Client: The target is a putative hydrolase from Streptomyces.

Target sequence: MSTPPQSGPDALPTPAQSVLLLIDHQPLPYLYSHRPTTVFGNVLSLAKAAEACRVPTVLTTSTEEHSGPLLQPLQVLFPDRGPITRTVTDPWQDRRVVDAVQATGRKNLVIAGLYTETCVTLSALHAADEGYAVHVVTDACAGVTAEAHELAVRRMALAGVVPVTRAAVGTRWAPHRTRNQQLLATLVPEAGA

Starting nanobody, numbered sequentially along the chain: EVQLVESGGGLVQAGGSLRLSCAASGFTIRSYVLYWYRQAPGKEREWVAAINEDLFAMYADSVKGRFTISRDNSKNTVYLQMNSLKPEDTAVYYCNVQKMISIGNYEQYWGQGTQVTVSS

The predicted pose of the binder on its target:
Amino acid sequence: MSTPPQSGPDALPTPAQSVLLLIDHQPLPYLYSHRPTTVFGNVLSLAKAAEACRVPTVLTTSTEEHSGPLLQPLQVLFPDRGPITRTVTDPWQDRRVVDAVQATGRKNLVIAGLYTETCVTLSALHAADEGYAVHVVTDACAGVTAEAHELAVRRMALAGVVPVTRAAVGTRWAPHRTRNQQLLATLVPEAGA
Amino acid sequence: EVQLVESGGGLVQAGGSLRLSCAASGFTIRSYVLYWYRQAPGKEREWVAAINEDLFAMYADSVKGRFTISRDNSKNTVYLQMNSLKPEDTAVYYCNVQKMISIGNYEQYWGQGTQVTVSS
């Protein structure tokens, strides 16, 4: 089965090449993140784009008894699947997470989650070591502090993980003008302020 | 000494409103995530609402749209505006503040609680 030609080495992956990994979108991580409103809006918009473009999506949570359940707007978007819940810090140390991603057959892993400097970084680096082409959607990630987030993005970039924005991913996934306009309308952050 | 003191509880008819206050002393609330919890007779304590330093707020599904958490750092106080009250909202309401020291480790303080009774 052939794939269409990709534009040069900076090309973002198509929906058919991609699996989306949403890490720990739960109440506690958001309350302690450095920019929860912006990130949640971007995550929700990214998740809507993935659903509209049939990108397989794997969701994780950590220690739900402590950190709370998957945020309800995301649960509504994925009603026929629950998150993979874990207690280990690194999602990539949970076999069920790795197996769910591998089962998609996709080589391009797109990550959005919390916190950038811990769960996101660990899974991105381990997936890259295993041969995935990893893209981290940096405006759909947050750290505890802006400094921790920015340093984590630099660490991942030095290791070959590609930082991207949710708008760039959305444009790539819906290149048709009408669909892109609909996705861009949903990519605008919904929170006030 | 650190203290959190709730006020504003009382008896109110269903459909009515109350505003709870929680004043902090001995520390500043600016860097803390501020919480309201409640405990009804014979039930476990449950989370109601939380607000962080950047005014990002979250609510339990049972109160969403009816309750509003807010903070005033200059008065060192967190508030809970409770509208459209139901008998099911009857509980002791507690304020709680938490600051993350490191991931997974939190410094926290609790208030003594204030009674809210909603009559039908």

Consultant: The structures and every shift in binding are computed, not measured, and come from a model that rates predicted interfaces.

Client: The first step changes the binder by F56I in CDR2 and Q98N, I103P and Q108I in CDR3. What happens?

Consultant: F56 starts against target Y30, P36 and T37, Q98 makes a backbone hydrogen bond to target Y32, I103 meets target V144, and Q108 has no lasting partner. The modelled interface improves, making this the incumbent, the design that later changes build on. The pose shifts: on the target, I56 meets L31 and P36, N98 adds L28, P103 reaches T118 and I108 finds H66. New nonpolar contact may help, but no single change can take the credit.

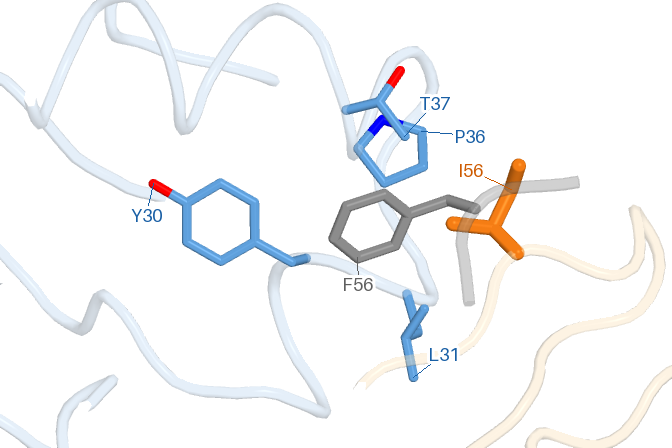
F56I beside target Y30, L31, P36 and T37, with the old side chain gray, the new one orange and target residues blue. In every panel, a dashed line is a polar contact in that particular model; the discussion ignores those that don't recur across predictions.

Client: What about S31G in CDR1?

Consultant: S31 only grazes target Y32. Predicted binding is stronger, and the change stays. Glycine makes no more contact itself, but binder P103 gains target Y115 and V144, and binder Y106 hydrogen-bonds to that Y115. A more flexible backbone may let the neighbouring CDR3 settle.

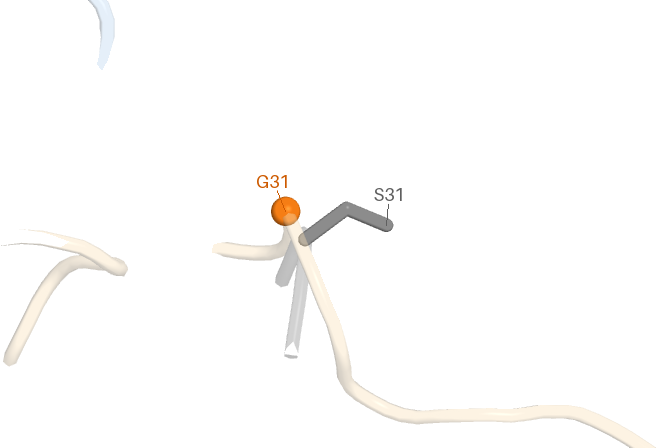
S31G, with no target residue near enough to draw.

Client: And I56L?

Consultant: I56 rests against target L31 and P36. The variant scores about level with the incumbent, so isoleucine remains. Leucine touches the same pair, suggesting that this greasy patch is indifferent to where the side chain branches.

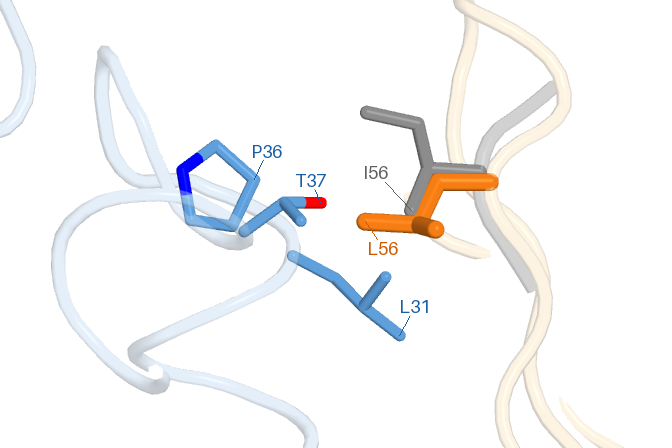
I56L near target L31, P36 and T37.

Client: How do V33L, N96S, M100T and I108F fare together?

Consultant: V33 in CDR1 sits against target L28, L31 and Y32, with a backbone hydrogen bond to the last. M100 contacts target Y32 and V144, I108 meets target H66, and N96 has no regular partner. The modelled interface deteriorates sharply, and the set is dropped. The binder docks differently, with L33 at target P27 and P69, S96 and F108 at target Q72, and T100 hardly engaged. Losing the grip around target Y32 probably outweighs these contacts.

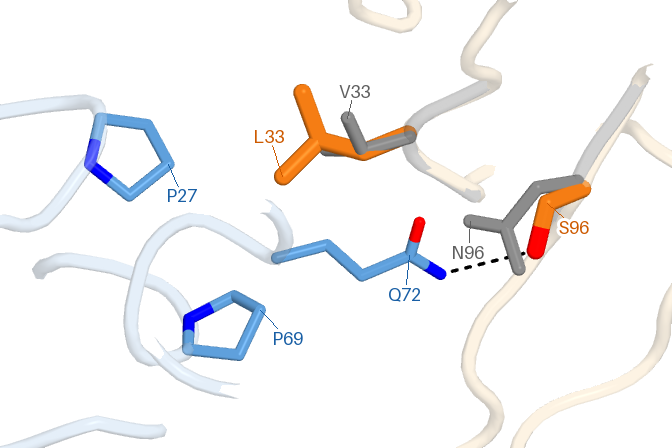
V33L and N96S near target P27, P69 and Q72, with the old binder superimposed on the new pose.

Client: What does I56W do?

Consultant: It replaces the isoleucine lying on target L31 and P36, and scores far below the incumbent. Tryptophan keeps both partners and adds target T37, so the contacts don't explain the drop. Its large, rigid ring may fit poorly here. I56 stays.

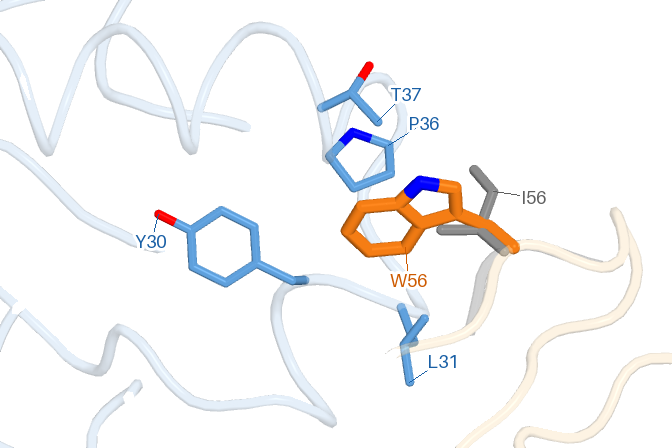
I56W near target Y30, L31, P36 and T37.

Client: And Y106I with I108Y, both in CDR3?

Consultant: Y106 lies against target L28 and Y32 and hydrogen-bonds to target Y115, while I108 contacts target H66. Predicted binding is much weaker, so neither is kept. I106 merely brushes target L28, and Y108 hardly reaches H66. Binder V33 also loses its hydrogen bond, and P103 its contacts with target Y115 and V144. Isoleucine lacks tyrosine's ring and hydroxyl, a plausible cause, though either change could contribute.

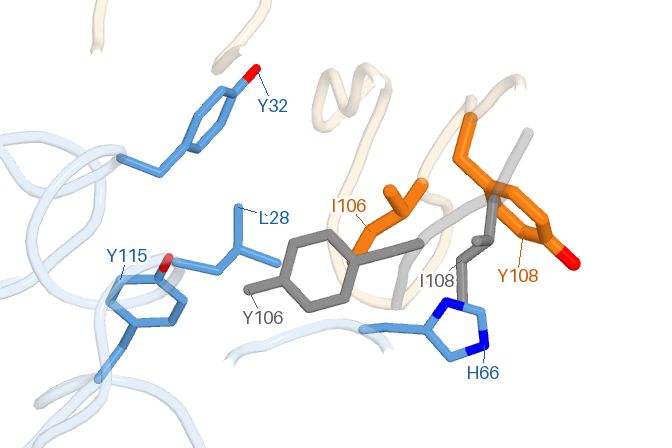
Y106I and I108Y near target L28, Y32, H66 and Y115.

Client: What comes of E53K and I56V in CDR2?

Consultant: E53 has no consistent contact, and I56 touches target L31 and P36. The pair is superior by the score and becomes the incumbent. V56 keeps both partners and adds target T37, while K53 remains unengaged. Valine's compact fit or a longer-range effect of reversing the charge could be responsible.

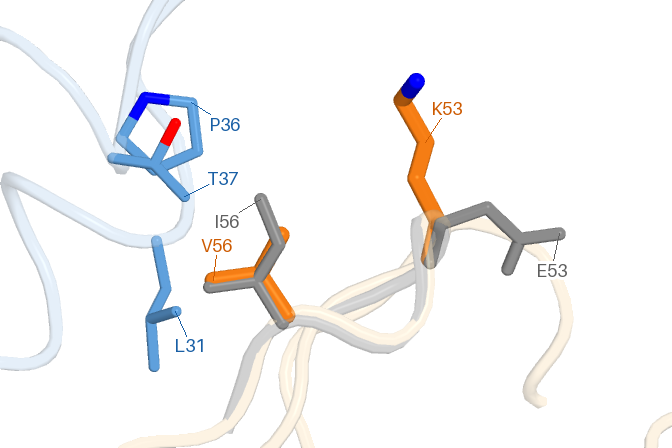
I56V and E53K, with target L31, P36 and T37.

Client: And N98K alone?

Consultant: N98 contacts target L28 and makes a backbone hydrogen bond to target Y32. The change is predicted to impair binding severely and is discarded. Lysine retains both and even bonds to the backbone of target H66, but binder Y35 loses a hydrogen bond to target S67, and V56 loses target T37. A long, charged side chain may be hard to accommodate beside a leucine without disturbing its neighbours.

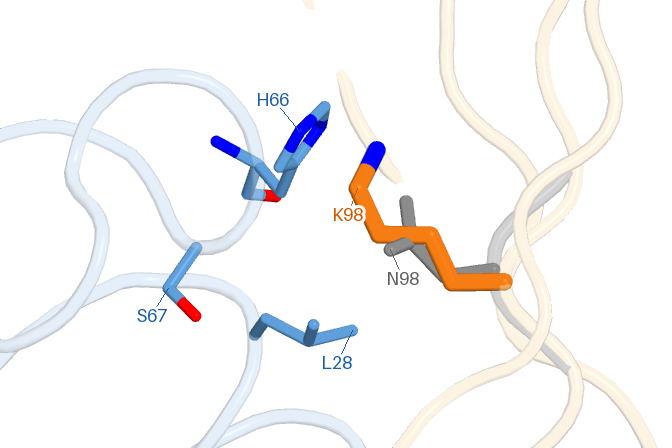
N98K near target L28, H66 and S67.

Client: How about V33N, A50P, I51V and G104L?

Consultant: V33 is nestled among target L28, L31 and Y32. A50 and I51 skim target L31, and G104 skims target Y115. This design is far inferior by the score, and the incumbent holds. No reliable binding arrangement emerges, so there are no contacts to read. Polar asparagine might suit the greasy patch badly, or proline might distort the binder's strand.

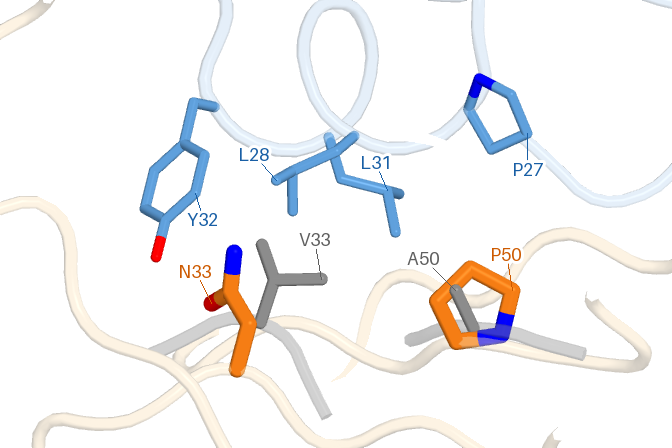
V33N and A50P, with target P27, L28, L31 and Y32.

Client: What follows from Y35S, V56I and M58F?

Consultant: Y35 touches target L28 and hydrogen-bonds to the backbone of target L28, H66 and S67. V56 meets target L31, P36 and T37, and M58 meets target P27, Y30 and L31. The combination scores above the incumbent and replaces it. S35 gives up the tyrosine's contacts and I56 lets go of target T37, but F58 adds target L71 to methionine's partners. Framework Y37 trades a hydrogen bond to target E65 for contact with H66. The phenyl ring may fill the hydrophobic surface better, though its share is not isolated.

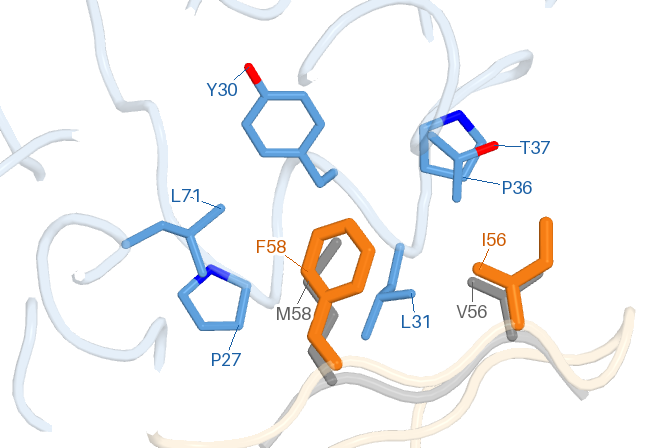
M58F and V56I near target P27, Y30, L31, P36, T37 and L71.

Client: And N52S in CDR2?

Consultant: N52 touches target L31 and hydrogen-bonds to its backbone. Predicted binding is essentially unchanged, and asparagine stays. Serine keeps the contact without the bond, which suggests that the bond contributes little overall.

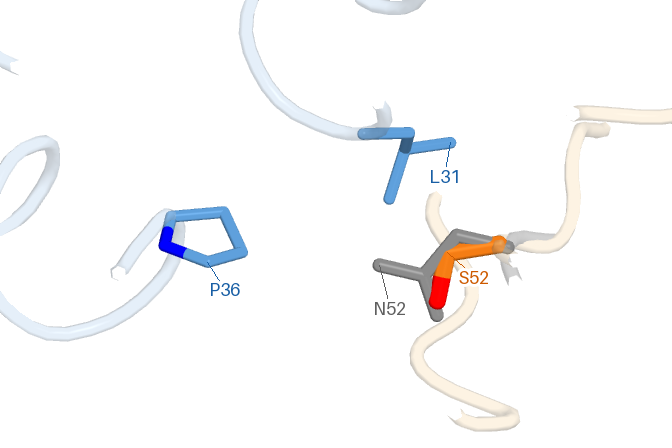
N52S near target L31 and P36.

Client: What about binder changes Y32N, N52F and Y106N?

Consultant: The binder's Y32 only grazes the target's Y32. N52 bonds to target L31, and Y106 engages target L28, Y32 and Y115. The modelled interface deteriorates greatly, so all three are left behind. Binder N32 stays marginal and F52 meets target L31 and Y32, but N106 scarcely reaches the target, and P103 loses target Y115. Removing the ring at 106 is again a suspect.

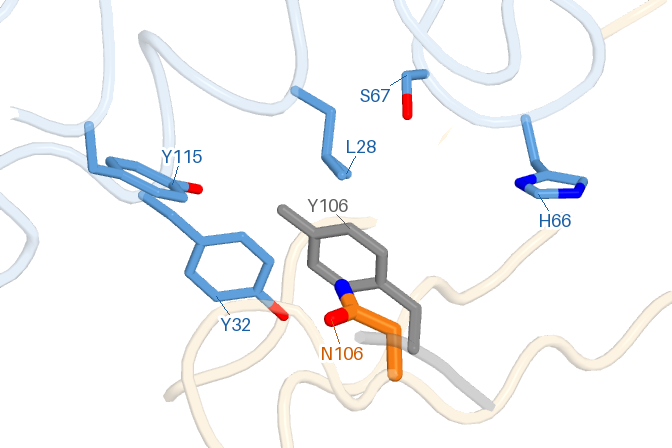
Y106N near target L28, Y32, H66, S67 and Y115.

Client: And V33E, P103F and Y106I?

Consultant: V33 and Y106 both contact target L28 and Y32, while P103 lies against target Y115 and V144. The result scores far below the incumbent and is set aside. The prediction cannot place the binder with any certainty. Burying a charge among leucines is likely to be costly, but the two CDR3 changes could matter as much.

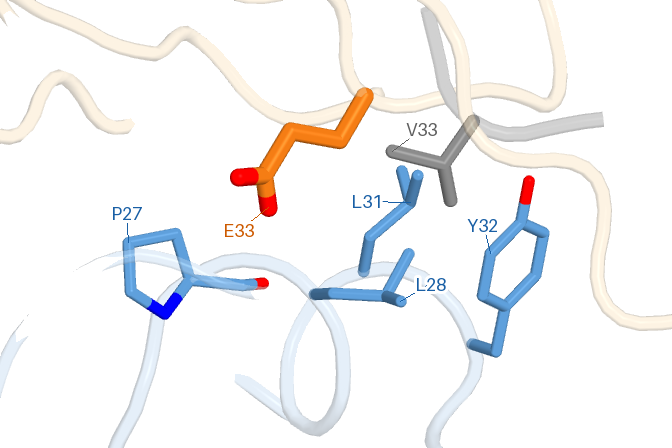
V33E with target P27, L28, L31 and Y32.

Client: What does A50I do by itself?

Consultant: A50 in CDR2 is just within reach of target L31. The change is predicted to leave binding much as it is, so alanine remains. Isoleucine contacts target P27, L28 and L31. There seems to be room for it, but extra contact brings no evident gain.

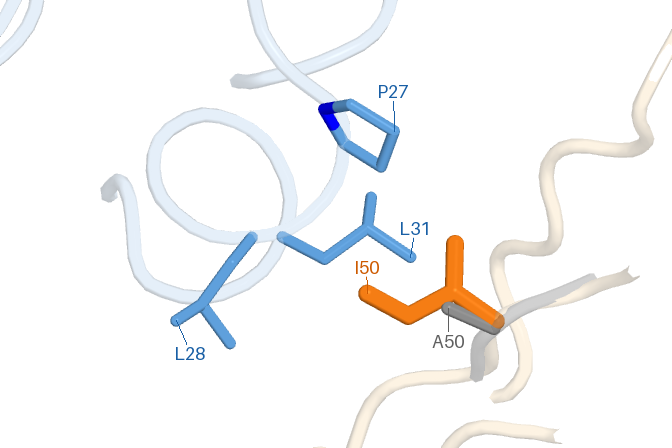
A50I near target P27, L28 and L31.

Client: And I56L together with K99R?

Consultant: I56 lies on target L31 and P36, and K99 brushes target Y32. The score shows no real difference, and the incumbent stands. Both new residues repeat the old contacts, while binder P103 picks up target E117. Each swap preserves the side chain's character, which probably explains the tie.

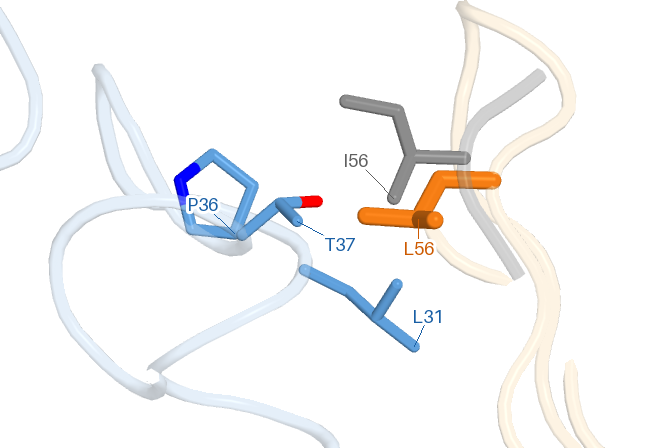
I56L beside target L31, P36 and T37.

Client: How do N52L and N98S compare?

Consultant: N52 bonds to the backbone of target L31. In the incumbent, N98 contacts target L28 and H66 and hydrogen-bonds to both H66 and Y32 on the target. Predicted binding is far weaker, and neither change survives. L52 loses its hydrogen bond, and S98 loses H66 altogether. Since N52S sheds the same bond harmlessly, the likelier causes are leucine's bulk or serine's short reach at 98.

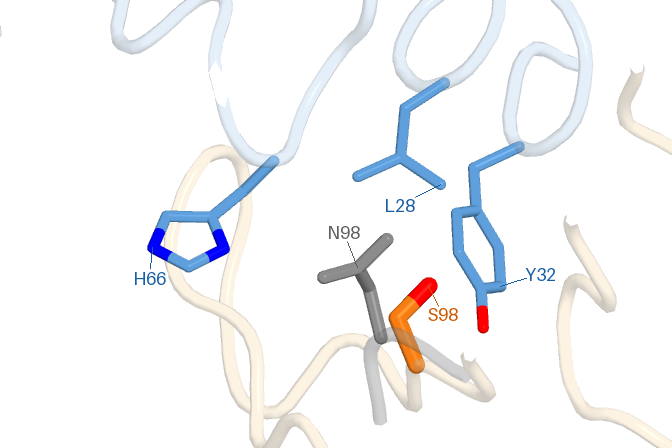
N98S near target L28, Y32 and H66.

Client: What about V33I, N52E, F58L and G104L?

Consultant: V33 and N52 hydrogen-bond to target Y32 and L31 respectively, F58 spans target P27, Y30, L31 and L71, and G104 skims target Y115. The design is markedly inferior by the score and is not kept. I33 and E52 lose those bonds, and L58 loses target Y30 and L71. L104 reaches target T89 and T118, but I56 slips off target P36 and Y106 off target L28. Several small misfits may add up.

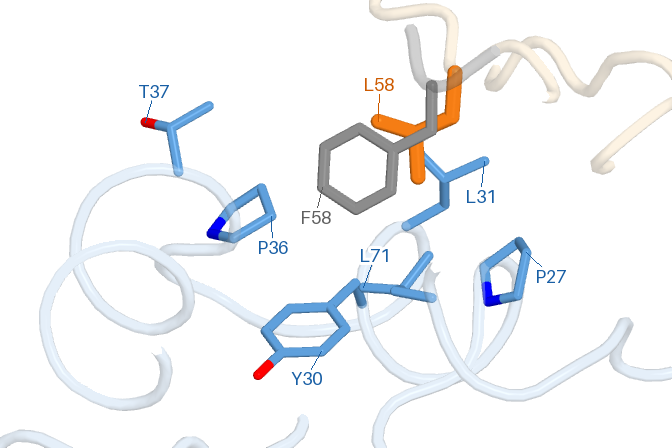
F58L near target P27, Y30, L31, P36, T37 and L71.

Client: Which design is best overall?

Consultant: The incumbent from the step with Y35S, V56I and M58F. It scores far above the start, with a confidently predicted interface, and carries S31G, Y35S, E53K, F56I, M58F, Q98N, I103P and Q108I.

Final sequence: EVQLVESGGGLVQAGGSLRLSCAASGFTIRGYVLSWYRQAPGKEREWVAAINKDLIAFYADSVKGRFTISRDNSKNTVYLQMNSLKPEDTAVYYCNVNKMISPGNYEIYWGQGTQVTVSS

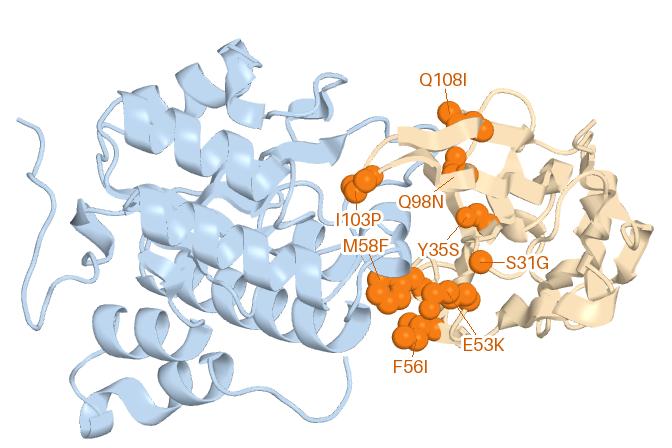
The final complex, with the target pale blue, the binder pale orange and side chains that differ from the start as orange spheres.

Client: So what does this target want from a binder?

Consultant: The predictions favor close nonpolar cover of the target's helical P27, L28, Y30, L31 and Y32. On the binder, that means compact valine at 33, a medium aliphatic residue at 56 and phenylalanine at 58, with a small polar residue at 52 and glycine at 31. In CDR3, they favor N98 bonding to target Y32 and H66, Y106 bridging target L28, Y32 and Y115, M100 and P103 against target V144, and I108 against target H66. Framework Y37 and W47 engage the target loop from E65 to P69.

The clearest things to avoid are tryptophan at 56 and lysine at 98, each predicted to impair binding heavily on its own. Replacing V33 or Y106, or putting a large or charged residue at 52, also looks unfavorable, though that evidence comes only from combined changes.